The target was the FeS cluster biogenesis domain-containing protein from Paenibacillus.

Target sequence: MRVEFDSMAKERLEKALNGQPGYFKLITENEGCATGGIFNILLLSEAGATDKPLDSEAFSFLVDAQQEIYFEQTLRLKGHPTFPSFRLSSDSMLYSDHVIIKDRRENLNKAV

Starting antibody, heavy-chain then light-chain variable domain, each numbered sequentially: VH: DVQLQESGPGLVKPSQSLSLTCTVTGYSSSSAYVLNWIRQFPGNKLEWMGYIDNDGSTKYNPSLKSRISITRDTSKNQFFLQLNSVTTEDTATYYCAIAIGKDEYWGQGTLVTVSA VL: DIVLTQSPTIMSVSPGEKVTLTCSASSSNDDAFLYWYQQKPGSSPKVWIYSTSKLASGVPARFSGSGSGTSYSLTISSMEAEDAASYFCLQADDYIATFGGGTKLELK

The structures and the binding outcomes described here were all computed, not measured, so experiments might show something different.

The first round paired the light-chain mutations S51R and D93N, and the result was a far poorer predicted binder than the starting design, which remained the incumbent. Ser51, in the second light-chain loop, had hydrogen-bonded to the target's Asp97, and Asp93, in the third, had formed a salt bridge with its Lys78. The model could not place the variant with confidence, so its new contacts cannot be read. Asparagine has no charge to offer Lys78, which may have contributed.

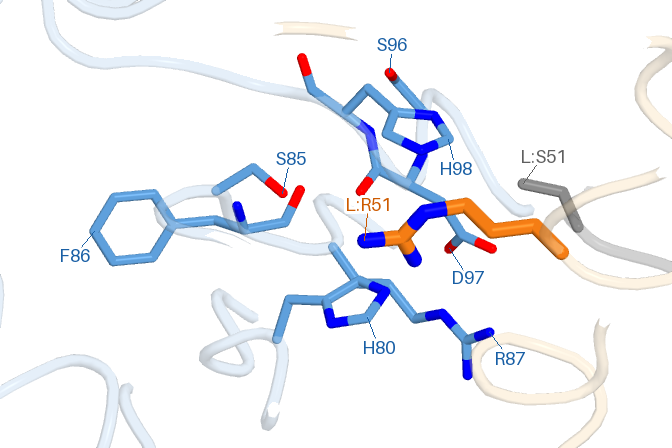
Light-chain S51R laid onto the earlier design's pose, with the old side chain in gray, the new one in orange and target residues, including Arg87 and Asp97, in blue. Here and below, any dashes link polar atoms that lie close in one sampled model; the text counts only contacts that most of the models share.

Heavy-chain G101M was combined with light-chain F33Q in the next round. A large predicted loss followed, and the incumbent stood. Gly101, in the third heavy-chain loop, had made only slight contact with the target, whereas Phe33, in the first light-chain loop, had lain against Lys78, His80, Pro81, Arg87 and Asp97. Again no trustworthy placement emerged. Glutamine is polar and lacks an aromatic ring, so it probably filled Phe33's broad contact area less well.

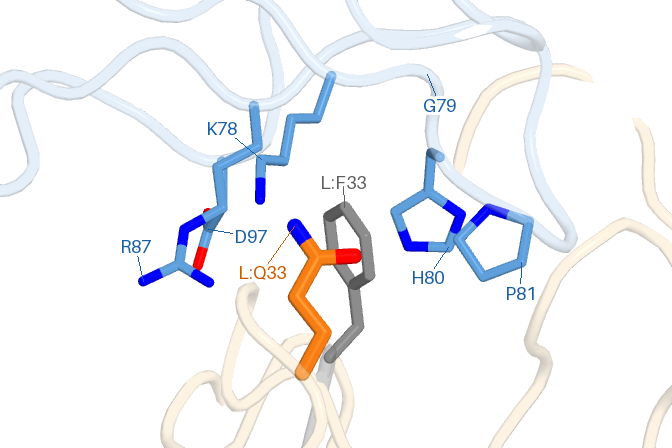
Light-chain F33Q, with the target's Lys78, His80, Pro81, Arg87 and Asp97 among the residues drawn.

Two light-chain mutations in the first loop, F33Y and Y35N, came next. Together they gave a far poorer predicted binder, and neither was kept. Tyr35 had hydrogen-bonded to the target's His80 and His98 and rested against His80 and Phe83. The variant's pose was too uncertain to show what replaced these contacts. One possible reason is that asparagine, small and polar, covered Phe83 poorly.

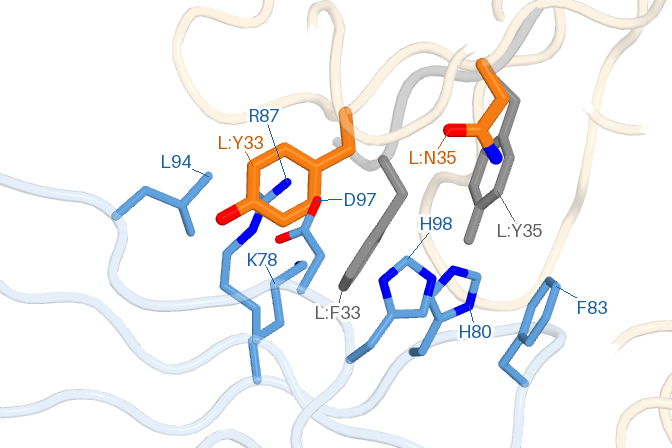
Light-chain F33Y and Y35N laid onto the earlier design's pose, near the target's His80, Phe83, Arg87 and His98.

The following round joined heavy-chain D53K to light-chain K54F, and the predicted loss was large, leaving the incumbent unchanged. Asp53, in the second heavy-chain loop, had formed a salt bridge with the target's Lys15. Light-chain Lys54, in the second loop, had only grazed the target's Tyr95. No reliable pose was found. Lysine at position 53 would set one positive charge near another, a likely source of repulsion.

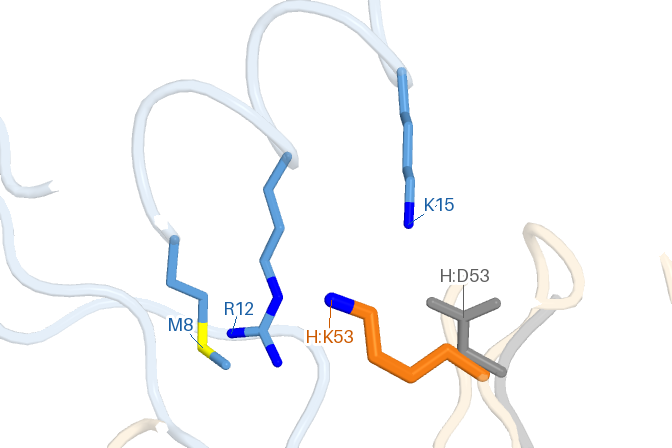
Heavy-chain D53K laid onto the earlier design's pose, near the target's Met8, Arg12 and Lys15.

Heavy-chain K59Y, K102R and E104Q were then tried together. This was a better predicted binder, and all three mutations were carried forward in a new incumbent. Lys59, in the second loop, had made no steady contact with the target; Tyr59 hydrogen-bonded to Glu11. In the third loop, Lys102 had lain against His98. Arg102 kept that contact, added Ile100, and hydrogen-bonded to Asn40 and to the backbone of Phe39 and His98. Gln104 stayed against Phe83, as Glu104 had. Arginine's greater capacity for hydrogen bonding may have helped, but the round does not separate the three mutations.

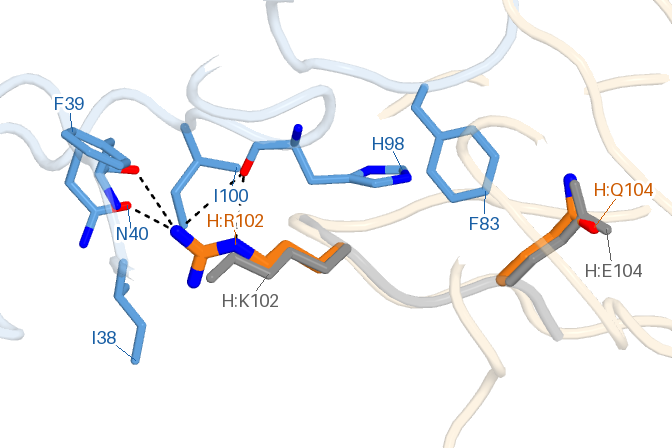
Heavy-chain K102R and E104Q, with the target's Phe39, Asn40, Phe83, His98 and Ile100 among the residues drawn.

Heavy-chain A32S and light-chain D30E, both in first loops, followed. The prediction was essentially level with the incumbent, which was retained. Ser32 rested on the target's Pro84 just as Ala32 had, and Glu30 touched Arg87 as lightly as Asp30 had. Such small changes in side chain, with the local contacts preserved, fit a flat result.

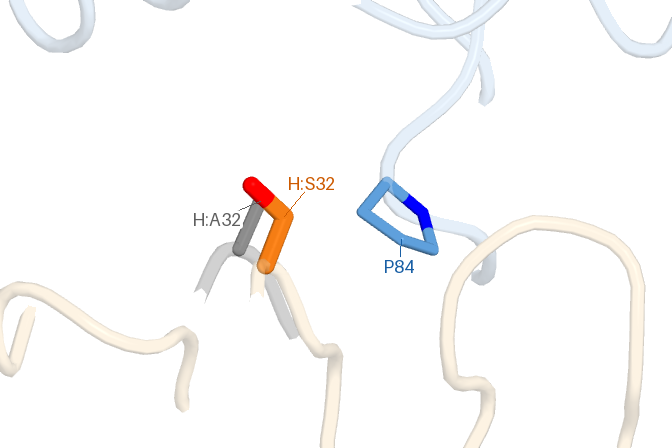
Heavy-chain A32S beside the target's Pro84.

A32S returned in the next round, this time with G101S, also in the heavy chain. No meaningful predicted change resulted, and neither mutation was adopted. Ser32 again lay against Pro84, while Ser101 made the same kind of slight contact as Gly101, grazing Phe83, Pro84 and Ile100. Serine adds little bulk at either position, which may be why both were tolerated.

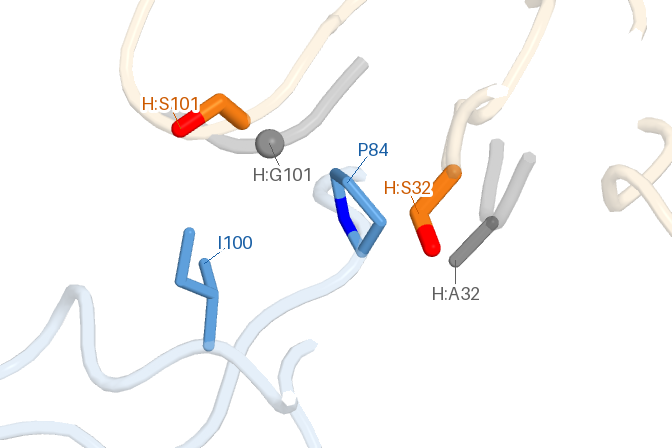
Heavy-chain G101S and A32S, near the target's Pro84 and Ile100.

The heavy-chain pair A32S plus D55F came next. It was a better predicted binder and became the incumbent, with both mutations retained. Asp55, in the second loop, had been in contact with the target's Lys15; Phe55 covered Lys15 and reached Ala16 as well. Ser32 kept its place against Pro84. A32S had twice been part of a neutral pair, so the gain more likely came from D55F, perhaps through phenylalanine's larger nonpolar surface.

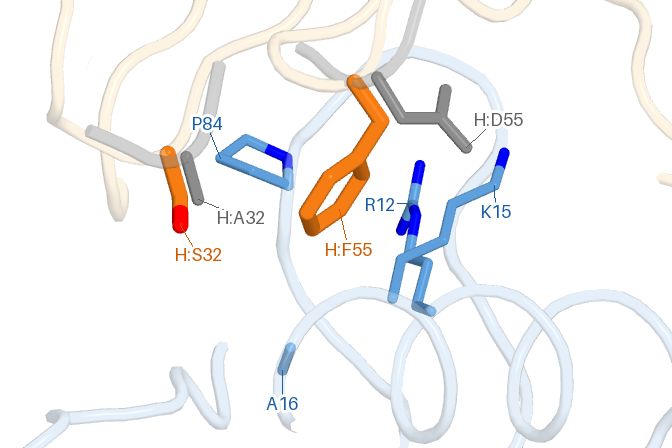
Heavy-chain D55F and A32S, with the target's Arg12, Lys15, Ala16 and Pro84.

Heavy-chain Y51H and D103G were introduced together, and the outcome was a far poorer predicted binder; the incumbent held. His51, in the second loop, kept Tyr51's contact with Pro81 and its hydrogen bond to that residue's backbone. Gly103, in the third loop, grazed Phe83 as Asp103 had. The recorded losses lay in the light chain: Asp31's salt bridges with Lys78 and Arg87, and Tyr95's hydrogen bond to Glu11. The contacts at the mutated positions do not explain why.

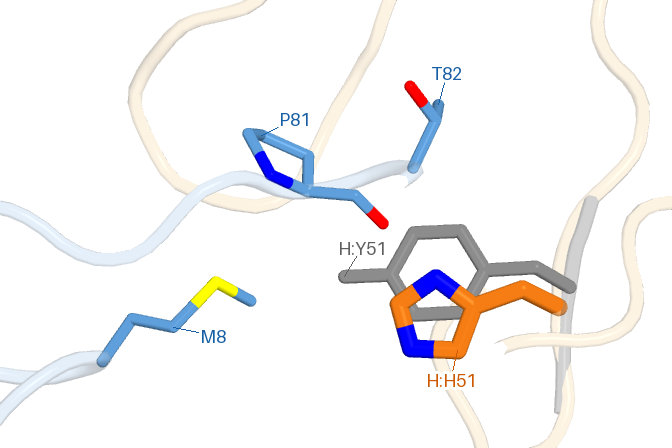
Heavy-chain Y51H, near the target's Met8, Pro81 and Thr82.

The next round combined heavy-chain F55Y and R102K with light-chain Y95D. It brought a large predicted loss, and none of the three was kept. Tyr55 still covered Lys15 and Ala16, and Lys102 still lay against His98. The clearest change was in the third light-chain loop, where Tyr95 had hydrogen-bonded to the target's Ser7 and Glu11 and touched Met8. Asp95 retained only Met8. Its negative charge probably suited the neighborhood of Glu11 poorly, though the other two mutations may also have mattered.

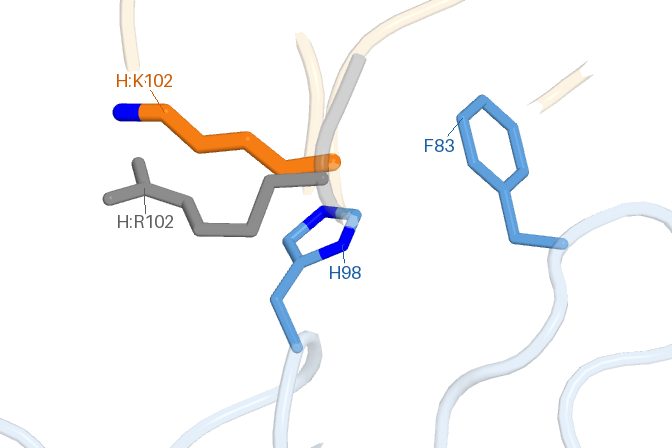
Heavy-chain R102K, near the target's Phe83 and His98.

Heavy-chain F55V and G101S were joined by light-chain D31E. The result was a far poorer predicted binder, and the incumbent remained in place. Val55 still touched Lys15 but lost Ala16. In the first light-chain loop, Asp31 had formed salt bridges with Lys78 and Arg87; Glu31 kept only the backbone hydrogen bond to Arg87. Glutamate carries the same charge but is longer, so its length may have been the problem. The round cannot separate that loss from the one at position 55.

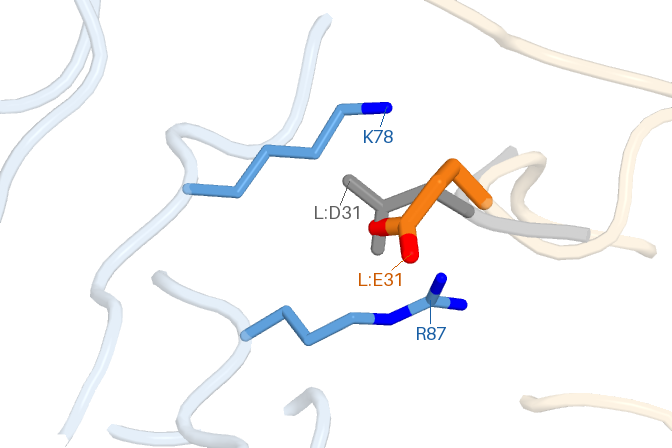
Light-chain D31E, near the target's Lys78 and Arg87.

Heavy-chain S57N and I100T were tested with light-chain A32I, and a large predicted loss left the incumbent as it was. Ser57, in the second heavy-chain loop, had hydrogen-bonded to Lys15; Asn57 merely lay against it. Thr100 grazed Pro84 as Ile100 had, and Ile32 preserved the backbone hydrogen bond to Arg87. The neighboring Asp31 moved its own backbone hydrogen bond from Arg87 to Lys78. These shifts look too modest to account for so large a loss.

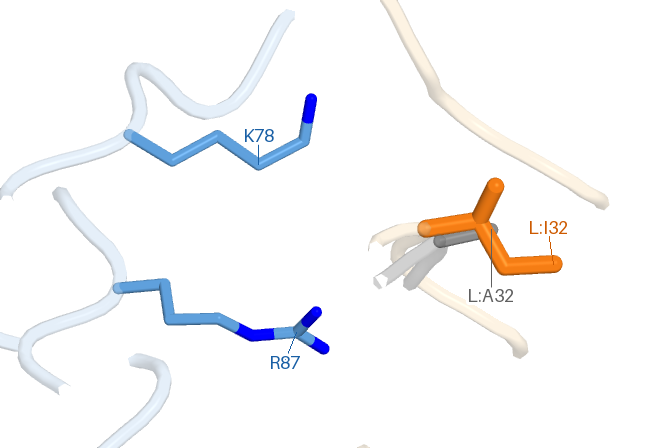
Light-chain A32I, near the target's Lys78 and Arg87.

Heavy-chain S32Y and light-chain Y35L, both in first loops, formed the next pair. It was a better predicted binder, and both mutations entered the new incumbent. Ser32 had rested on Pro84, whereas Tyr32 lay against Ala16 and Ile101. Leu35 gave up Tyr35's contacts with His80, including a hydrogen bond, but stayed against Phe83. The larger tyrosine at position 32 may have supplied useful new contact area, although the pair was never separated.

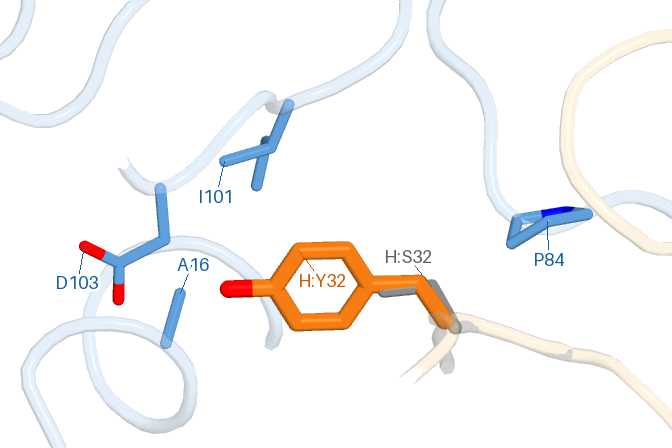
Heavy-chain S32Y, with the target's Ala16, Pro84, Ile101 and Asp103.

In the third heavy-chain loop, G101N and Q104G were then made together. This was a far poorer predicted binder, and the incumbent was not replaced. Asn101 gained firmer contact with Ile100, but Gly104 only grazed Phe83, where Gln104 had lain closely. Glycine has no side chain to cover that aromatic residue, a plausible contribution to the loss.

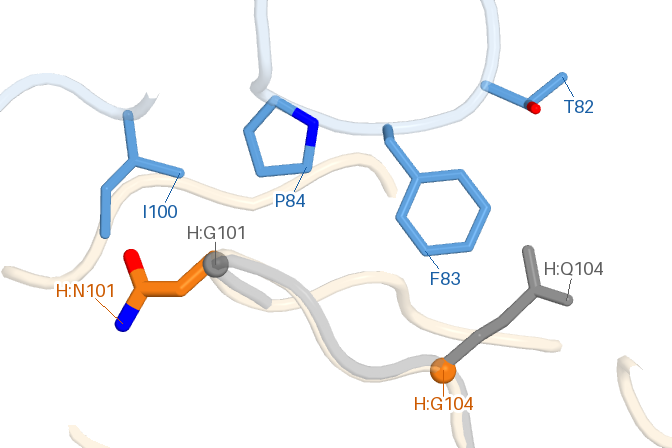
Heavy-chain G101N and Q104G, near the target's Thr82, Phe83, Pro84 and Ile100.

Three heavy-chain mutations, V34F, S57W and Y59M, made up the following round. The predicted loss was large, and all three were set aside. Phe34, in the first loop, kept Val34's contacts with Thr82, Phe83 and Pro84 and added Arg12 and Pro81. Trp57 lay against Lys15 but lost Ser57's hydrogen bond to it, and Met59 lost the one to Glu11. Methionine's side chain is poorly suited to hydrogen bonding, which may be part of the reason; wider contact at position 34 did not make up the difference.

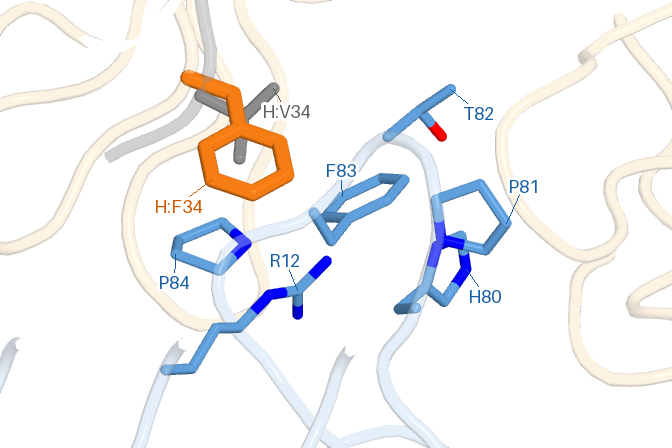
Heavy-chain V34F, with the target's Arg12, Pro81, Thr82, Phe83 and Pro84 among the residues drawn.

Heavy-chain S31N and Y59F were combined with light-chain Y95V, producing a far poorer predicted binder, and the incumbent stayed. Residue 31 had no steady contact either way. Tyr59 and light-chain Tyr95 had both hydrogen-bonded to Glu11, but Phe59 and Val95 made no steady contact with the target. The whole binder was placed differently, and Asp93's salt bridge with Lys78 disappeared. Neither new side chain can form a hydrogen bond, a likely weakness beside Glu11.

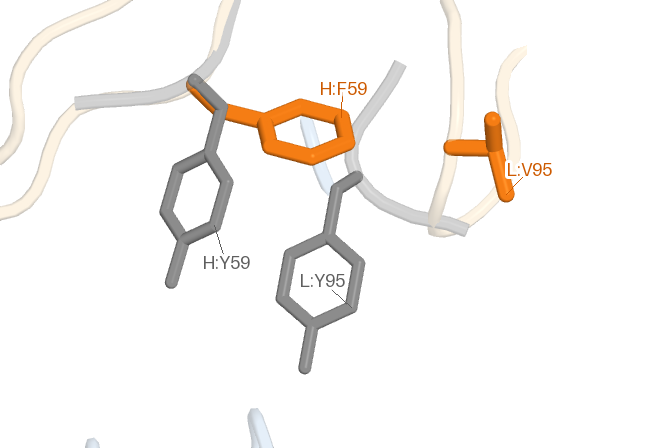
Light-chain Y95V and heavy-chain Y59F, with the old binder laid onto the new pose and no target residue close enough to be drawn.

Heavy-chain S31T and V34T accompanied light-chain Y95H in another round. A large predicted loss meant that the incumbent was retained. Thr34 hydrogen-bonded to the backbone of Thr82 but no longer covered Phe83 or Pro84. His95 still touched Met8 but lost Tyr95's hydrogen bonds to Glu11 and to Met8's backbone. Threonine is more polar than valine, which may have suited Phe83 and Pro84 less well, but the separate effects remain unknown.

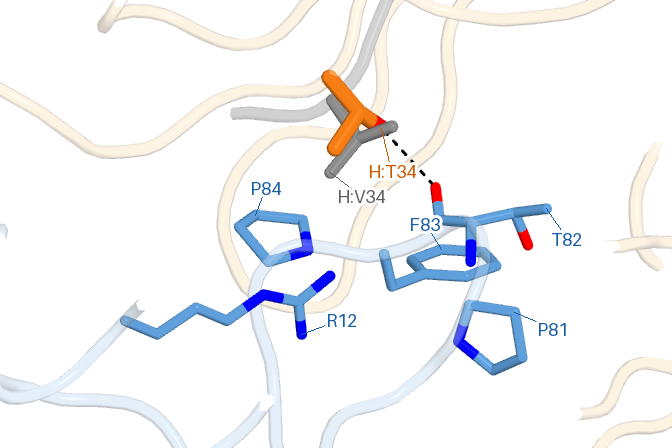
Heavy-chain V34T, with the target's Arg12, Pro81, Thr82, Phe83 and Pro84.

Heavy-chain A99L was paired with light-chain F33A. The pair was a far poorer predicted binder, and the incumbent stood. Ala99, in the third heavy-chain loop, had lain against Phe83, and Phe33 had covered a broad patch from Lys78 to Pro81, along with Arg87 and Asp97. No dependable pose was obtained for the variant. Alanine is much smaller than phenylalanine and probably left much of that patch uncovered.

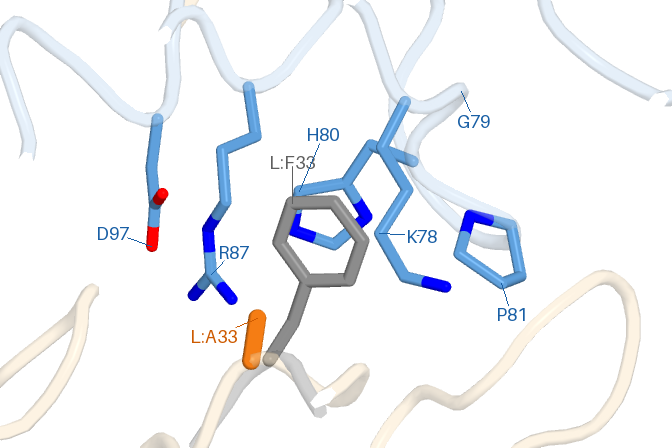
Light-chain F33A laid onto the earlier design's pose, with the target's Lys78, Gly79, His80, Pro81, Arg87 and Asp97.

The overall best was therefore the design carrying heavy-chain A32Y, D55F, K59Y, K102R and E104Q with light-chain Y35L, a far better predicted binder than the starting antibody.

Best design, heavy-chain then light-chain variable domain: VH: DVQLQESGPGLVKPSQSLSLTCTVTGYSSSSYYVLNWIRQFPGNKLEWMGYIDNFGSTYYNPSLKSRISITRDTSKNQFFLQLNSVTTEDTATYYCAIAIGRDQYWGQGTLVTVSA VL: DIVLTQSPTIMSVSPGEKVTLTCSASSSNDDAFLLWYQQKPGSSPKVWIYSTSKLASGVPARFSGSGSGTSYSLTISSMEAEDAASYFCLQADDYIATFGGGTKLELK

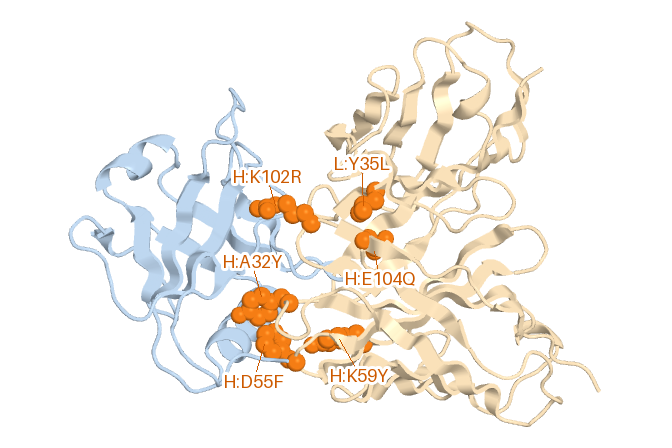
The whole final complex, with the target in pale blue, the binder in pale orange and the side chains that differ from the start as orange spheres.

Taken together, the predictions favored a binder that covers the target's Phe83 region with nonpolar side chains and meets its charged residues with suitable partners. In the light chain, Phe33 appeared central: glutamine, tyrosine and alanine all accompanied large losses, though never alone. Leucine was accepted at position 35. Asp31 and Asp93 suited Lys78, with Asp31 also pairing with Arg87; lengthening the first or neutralizing the second coincided with large losses. Tyr95 is best kept, since aspartate, valine and histidine all lost its hydrogen bond to Glu11.

In the heavy chain, the predictions favored tyrosine at positions 32 and 59, valine at 34, phenylalanine at 55, serine at 57, arginine at 102 and glutamine at 104. Position 101 tolerated serine in one neutral pair, while methionine and asparagine appeared only in losing combinations. The changes to avoid are positive charge near Lys15, negative charge near Glu11, and the loss of side chains that cover Phe83. Most of these lessons come from mutations made together, so they are better treated as leads for single-mutation tests than as settled rules.